# Designing a minibinder for UPF0225 protein HHL28_13285

The target is the bacterial UPF0225 protein HHL28_13285.

Target sequence: MDTCPCGSGRAYAQCCEPYLAGAAVPPTPEALMRSRYSAFAVNNIDYLEQTLLPETRADFNKAEVDQWSKEATWTGLDVRATEGGGEDDTEGWVEFVAKFRMQGKDLVHHETSRFQKAEGRWWYVDGIMGQRPRRVEKVGRNDPCPCGSGKKYKKCHGA

Starting binder: LRRFLRRLIRRLRKRYPDRLLLFFAIMKFLFRVANVDYEEFKERMNEAHTDEEIVDVVEEIIKQ

In silico complex, binder last:
């Protein structure tokens, strides 16, 4: 029995396959993200298109995506963090690192993907490279203050 | 050049909504018009969060 490409440690048939087959709907942004990774790994481009936020699909280039997907071998996925995406949320983020091999080189993709809940299911919206920037608040309250004082931000410049 | 790149990035984002795919579409474009090292491109793109920042990276690579 094959392990799921998504790195969950579960068998594919008990993890992502039901989602790719349309037998079930991913209940969280993380489950959706893992299923989309598995779709890349098995070259299921229809699933990638079908899980995009509907208003963003019109220009999706399946032929180019299919060609690119066949040139890569997916070698790992590490989900680093999730934010939002709970039962009562309508938005969620998943930070992950995907590993693949292309043209004999081992490559790494680090992304934070954004998801929205609509019509009772989660949709992929867009993503950014790396961690999500916190431009509204650049330093967490418990992070070291950037002034170099050694105090937490909330007890220094964040007070 | 810059106005062209803005239109290009906007078009690519519509065709490739996934950030991974957008990344590779931009890389494919750059391979046609410039010499690009994958690790250098990845490193610069890791710090580009907005479309304007992406355009900055692409423009700088082309002008090298």
């Amino acid at each position: 029995m094959d392990t799921c490409p998504c790195g969950s440690g579960r068998a594919y048939a008990q993890c992502c396959e039901p989602y790719l087959a349309g037998a079930a709907v991913p209940p969280t942004p993380e489950a959706l993200m893992r299923s989309r990774y598995s779709a890349f790994a098995v070259n299921n481009i229809d699933y990638l298109e079908q899980t995009l936020l509907p208003e963003t699909r019109a220009d999706f280039n399946k032929a180019e995506v299919d060609q690119w997907s066949k040139e890569a071998t997916w070698t790992g996925l590490d989900v680093r963090a999730t934010e939002g995406g709970g039962e009562d949320d309508t938005e969620g983020w998943v930070e992950f690192v995907a590993k693949f091999r292309m043209q004999g080189k081992d490559l790494v993709h680090h992304e934070t993907s954004r998801f929205q809940k609509a019509e009772g299911r989660w949709w992929y919206v867009d993503g950014i490279m790396g961690q999500r920037p916190r431009r509204v608040e650049k330093v967490g309250r418990n992070d070291p203050c950037p002034c170099g004082s050694g105090k937490k931000y909330k007890k220094c410049h964040g007070a | 050049l810059r106005r062209f790149l803005r239109r290009l990035i906007r078009r690519l984002r519509k065709r490739y909504p996934d950030r991974l795919l957008l990344f590779f579409a931009i890389m494919k474009f750059l391979f046609r018009v410039a010499n690009v090292d994958y690790e250098e491109f990845k490193e610069r793109m890791n710090e580009a969060h907005t479309d304007e920042e992406i355009v900055d990276v692409v423009e700088e690579i082309i002008k090298q």

All structures and binding effects described here are computed, not measured.

1. What does p.His49Lys do in a binder loop? Prediction: the candidate scores about level with the starting design, which remains the reference. Neither can be placed reliably on the target, so there are no contacts to compare.

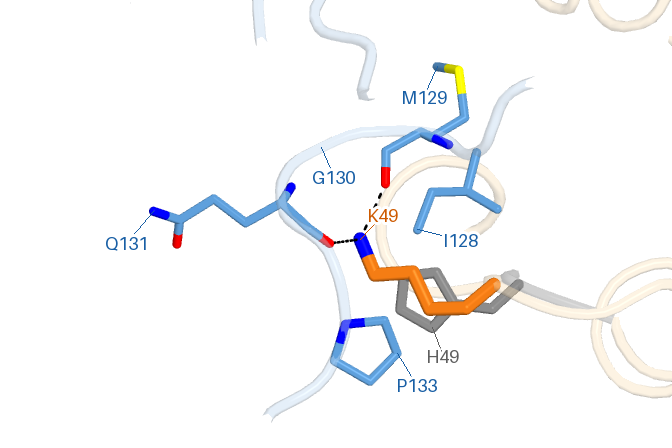
The p.His49Lys site near target Ile128, Met129 and Gly130, with the old side chain gray, the new one orange and target residues blue. Only one of the repeated predictions is pictured each time, with dashes for its possible hydrogen bonds; only those that persist from model to model count as bonds in the text.

2. How does p.Leu20His fare in the binder's second helix? Prediction: it scores below the reference and is dropped. Histidine is more polar than leucine, but with both binding modes uncertain, contacts cannot explain the result.

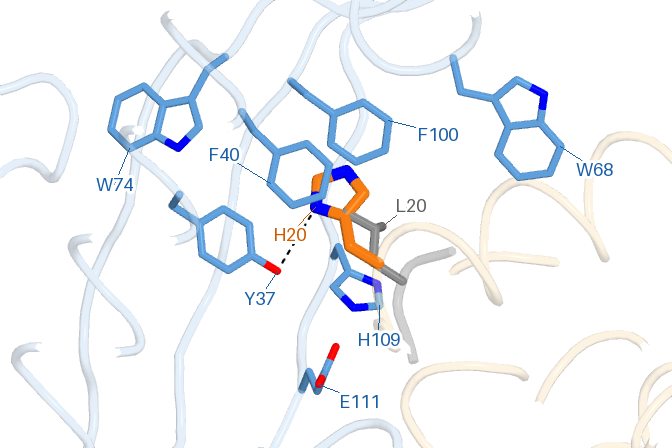
Mutation p.Leu20His with target Phe40, Trp74 and His109.

3. What follows from p.Arg19Gln in the same helix? Prediction: it comes out ahead and becomes the reference. A defined binding mode emerges, with Gln19 against target Glu111, Gly127 and Ile128 and its backbone hydrogen-bonded to target Tyr124. A shorter, neutral side chain may fit these strands more easily, though arginine's contacts are unknown.

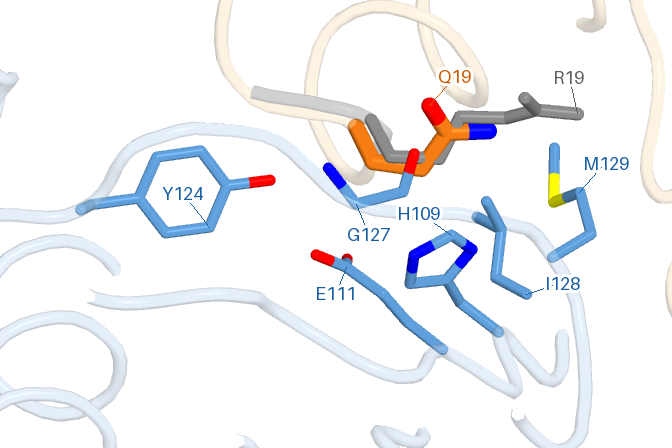
Mutation p.Arg19Gln with target Glu111, Tyr124, Gly127 and Ile128.

4. What is the effect of p.Tyr16Lys, in the loop before the second helix? Prediction: it scores far below the reference and is discarded. Tyr16 hydrogen-bonds to target Glu64 and rests against Val65 and Trp68; with lysine, the binder has no reliable placement. A flexible, charged chain probably cannot replace the ring on this largely nonpolar patch.

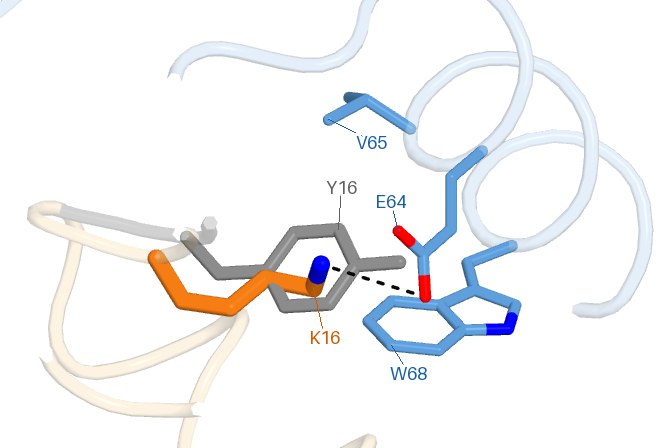
Mutation p.Tyr16Lys with target Glu64, Val65 and Trp68.

5. What happens when p.Phe23Ile in the second helix joins p.Tyr38Pro in the third? Prediction: the effect is roughly neutral, and the reference stands. Phe23 touches target Phe100, His109 and Met129, while the smaller isoleucine reaches only Met129. Pro38 keeps tyrosine's contact with target Leu107 but loses its hydrogen bond to the Val108 backbone. The separate effects cannot be told apart.

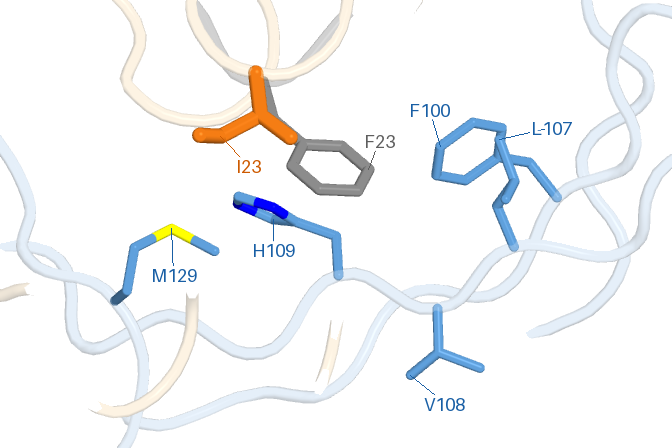
Mutation p.Phe23Ile with target Phe100, His109 and Met129.

6. How does the binder's loop respond to p.Pro17Trp? Prediction: the mutation is expected to impair binding severely and is not kept. Pro17 nestles against target Leu52 and Thr56, whereas the tryptophan candidate has no dependable binding mode. The large ring may crowd this site, and the loop may also need proline's rigidity.

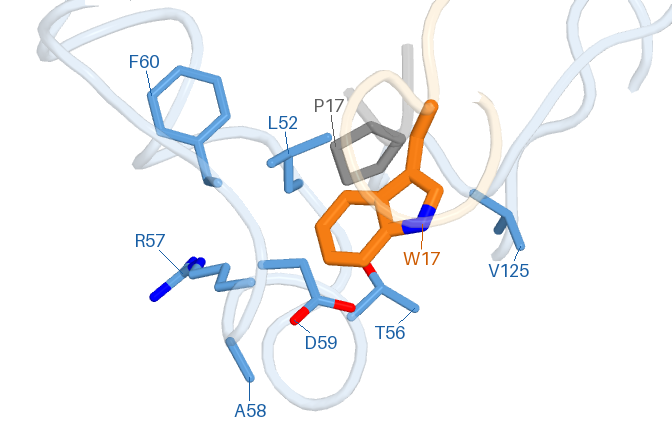
Mutation p.Pro17Trp with target Leu52 and Thr56.

7. What does p.Lys14Tyr do in the first helix? Prediction: it comes out behind, so Lys14 stays. Lysine only grazes target Ala58 and Asp59, while tyrosine lies against Asp59 and hydrogen-bonds to it. Other contacts form too, though binder Lys28 loses target Met102. These changes do not clearly explain the decline, but removing a positive charge near an aspartate may contribute.

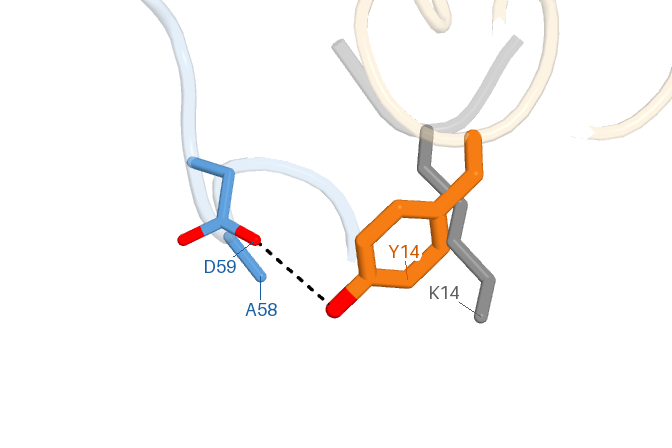
Mutation p.Lys14Tyr with target Ala58 and Asp59.

8. How do p.Arg15Glu in the first helix and p.Asp18Ser in the following loop fare together? Prediction: they score about the same as the reference, which is retained. Position 15 trades a salt bridge with target Glu64 for a backbone-to-backbone hydrogen bond with Asn61. Ser18 keeps aspartate's contact with target Tyr124, giving up both a salt bridge with Arg36 and an unfavorable proximity to Glu111. Gains and losses may cancel.

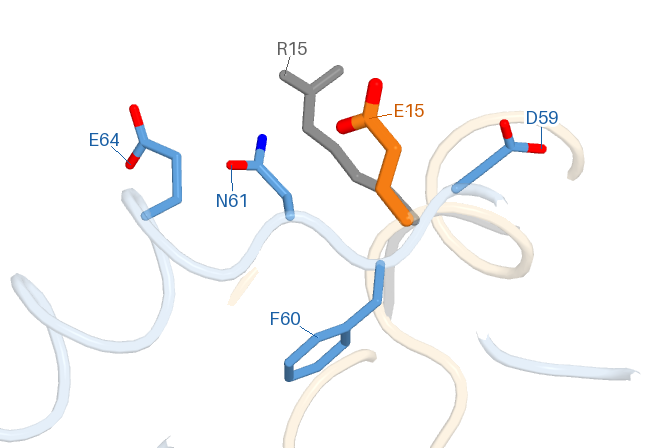
Mutation p.Arg15Glu with target Asn61 and Glu64.

9. What about p.Asp18Glu in that loop? Prediction: the effect is negative, and the mutation is set aside. Asp18 pairs with target Arg36 and touches Tyr124, but with glutamate the binder's placement becomes uncertain. Since the charge is unchanged, the extra length may be the difficulty.

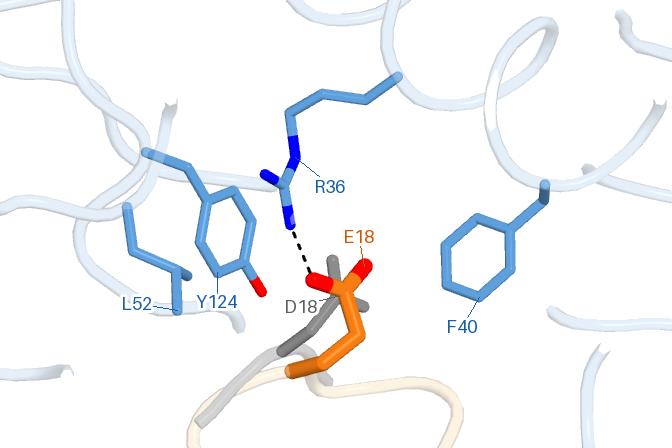
Mutation p.Asp18Glu with target Arg36 and Tyr124.

10. What comes of p.Leu21Glu in the second helix? Prediction: it scores below the reference and is dropped. Glutamate keeps leucine's contacts with target Phe40 and Val65 and adds a hydrogen bond to Trp68, while binder Leu20 loses its backbone bond to target Glu111. Placing a charge among nonpolar groups probably costs more than the new bond repays.

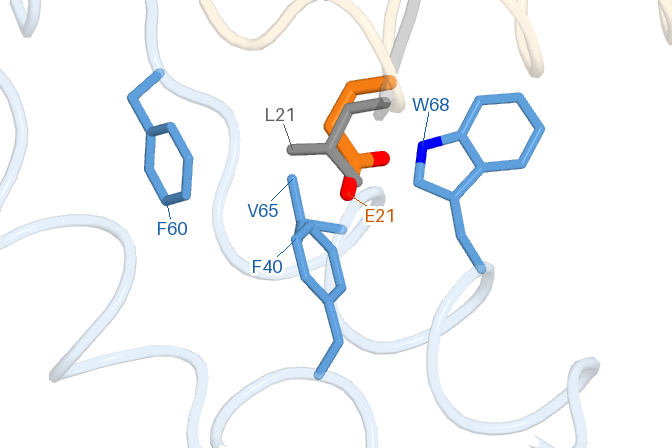
Mutation p.Leu21Glu with target Phe40, Val65 and Trp68.

11. What if p.Asp18Ser in the loop accompanies p.Glu39Gln and p.Lys42Trp in the third helix? Prediction: the trio improves binding and forms the new reference. Ser18 again keeps target Tyr124 while shedding the charge interactions. Neither Glu39 nor Lys42 holds a lasting contact, but Gln39 touches target Leu107 and hydrogen-bonds to the Asp106 backbone. Trp42 lies against target Phe100, Leu107 and His109, also hydrogen-bonding to the histidine. Wider coverage of these strands plausibly helps, but no single mutation can take the credit.

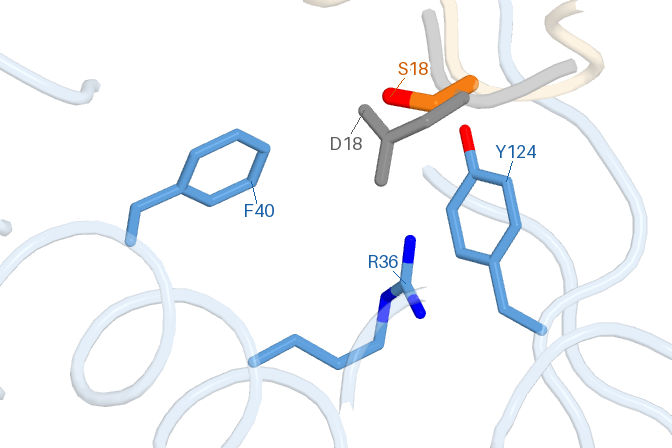
Mutation p.Asp18Ser with target Arg36, Phe40 and Tyr124.

12. How does p.Ala25Glu fare in the second helix? Prediction: it comes out behind and is not carried forward. Ala25 sits against target Trp68. Glutamate hydrogen-bonds to that residue but approaches the similarly charged Glu64, and binder Tyr16 loses contact with target Phe60, Val65 and Trp68. Repulsion and the disturbed tyrosine likely outweigh the gains, including a salt bridge from binder Lys28 to Glu64.

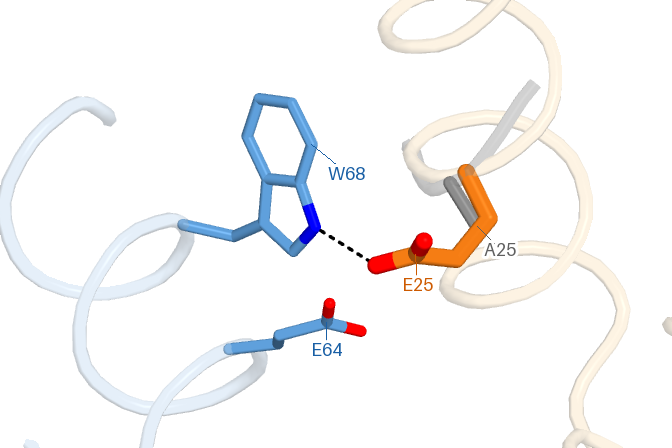
Mutation p.Ala25Glu with target Glu64 and Trp68.

13. And p.Ala25Ser at the same position? Prediction: the effect is positive, making this the reference. Serine preserves alanine's contact with target Trp68, binder Leu21 now reaches that ring too, and binder Tyr38 gains target Leu107. A small, uncharged residue seems to suit the site, although serine's own contacts do not explain its advantage over alanine.

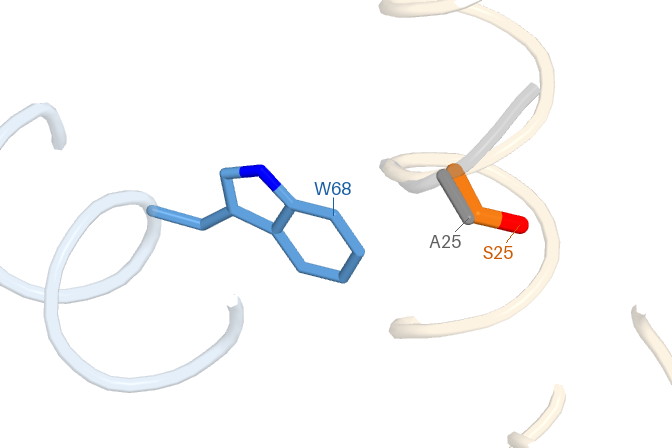
Mutation p.Ala25Ser with target Trp68.

14. What does p.Leu20Met change in the second helix? Prediction: binding is essentially unchanged, and Leu20 stays. Both side chains contact target Phe40, Trp74 and His109. This aromatic pocket appears to accept either nonpolar chain, which may also explain why the more polar histidine scores lower in candidate 2.

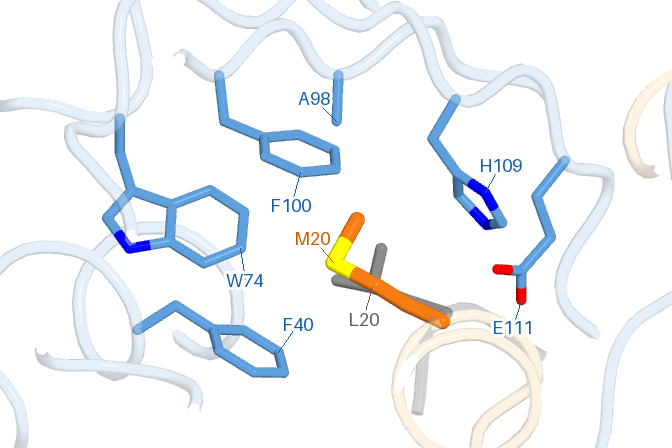
Mutation p.Leu20Met with target Phe40, Trp74 and His109.

15. What is the effect of p.Arg13Tyr in the first helix? Prediction: it scores below the reference, so arginine is kept. Arg13 only brushes target Gly127 and Met129, and tyrosine makes no persistent contact. So small a change in contacts leaves the result unexplained.

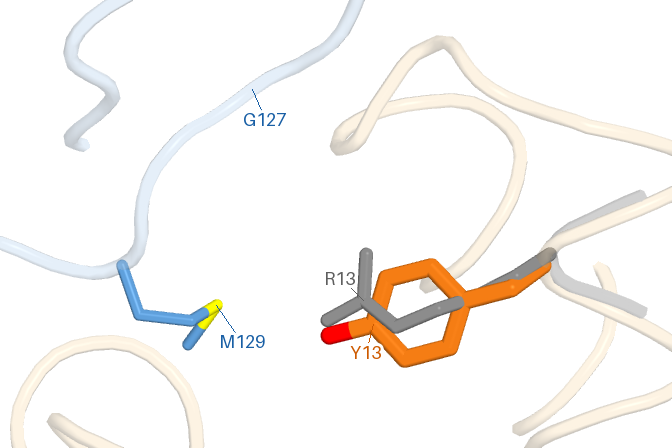
Mutation p.Arg13Tyr with target Gly127 and Met129.

16. How do p.Leu20Ile and p.Phe23Ile combine in the second helix? Prediction: the pair comes out ahead and is adopted. Ile20 retains leucine's contacts with target Phe40, Trp74 and His109, while position 23 shifts from target His109 to Met129. Binder Pro17 gains target Leu52 and binder Gln19 gains Ile128, as a few contacts elsewhere lapse. The branched side chains may seat the helix better, but neither is tested alone.

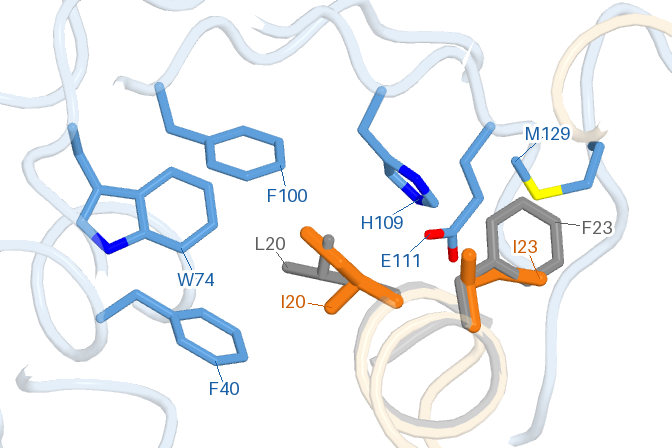
Mutations p.Leu20Ile and p.Phe23Ile with target Phe40, Trp74, His109 and Met129.

17. What does p.Tyr38Pro do on its own in the third helix? Prediction: it scores above the reference and is kept. Tyr38 lies against target Met102, Gln103 and Leu107 and hydrogen-bonds to Gln103. Proline only skims these residues, but neighboring binder Asp37 gains a salt bridge with target Lys105. Proline often suits the start of a helix and may help position Asp37. Its neutral result in candidate 5, paired with p.Phe23Ile, suggests that the surrounding sequence matters.

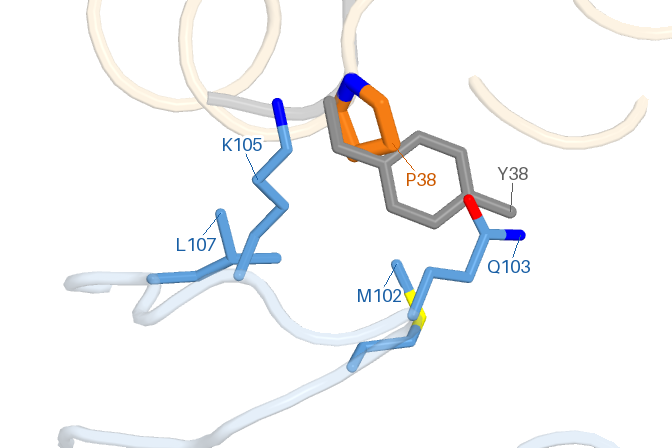
Mutation p.Tyr38Pro with target Met102, Gln103, Lys105 and Leu107.

Candidate 17 is the best design overall, predicted to bind far better than the start and with a confidently modelled interface. It carries p.Asp18Ser, p.Arg19Gln, p.Leu20Ile, p.Phe23Ile, p.Ala25Ser, p.Tyr38Pro, p.Glu39Gln and p.Lys42Trp.

Final binder: LRRFLRRLIRRLRKRYPSQILLIFSIMKFLFRVANVDPQEFWERMNEAHTDEEIVDVVEEIIKQ

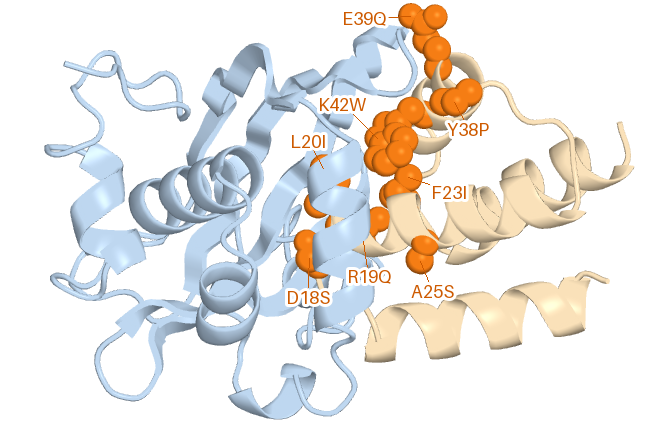
The whole final complex, with the target pale blue, the binder pale orange and side chains that differ from the start as orange spheres.

For this target, the predictions favor a largely nonpolar second helix set against aromatic residues. Binder position 20 suits an aliphatic chain beside target Phe40, Trp74 and His109, and position 21 suits leucine beside Phe40 and Val65. Binder Phe24, never varied, spans target Trp68, Trp74, Phe100 and Met102. Neutral glutamine is favored at binder position 19 and small serine at 25.

In the preceding loop, the predictions favor keeping Tyr16 against target Trp68 and Pro17 against Leu52 and Thr56, with a short side chain at 18. On the third helix they favor proline at 38 and, tested only as a group with Ser18, glutamine at 39 and tryptophan at 42 along the target strand bearing Leu107 and His109. Binder Arg15, Lys28 and Asp37 add modelled salt bridges to target Glu64, Glu71 and Lys105, respectively.

The predictions argue most strongly against lysine at binder position 16 and tryptophan at 17. They also disfavor glutamate at 18, 21 or 25, histidine at 20, and tyrosine at 13 or 14, even where the replacement gains a hydrogen bond.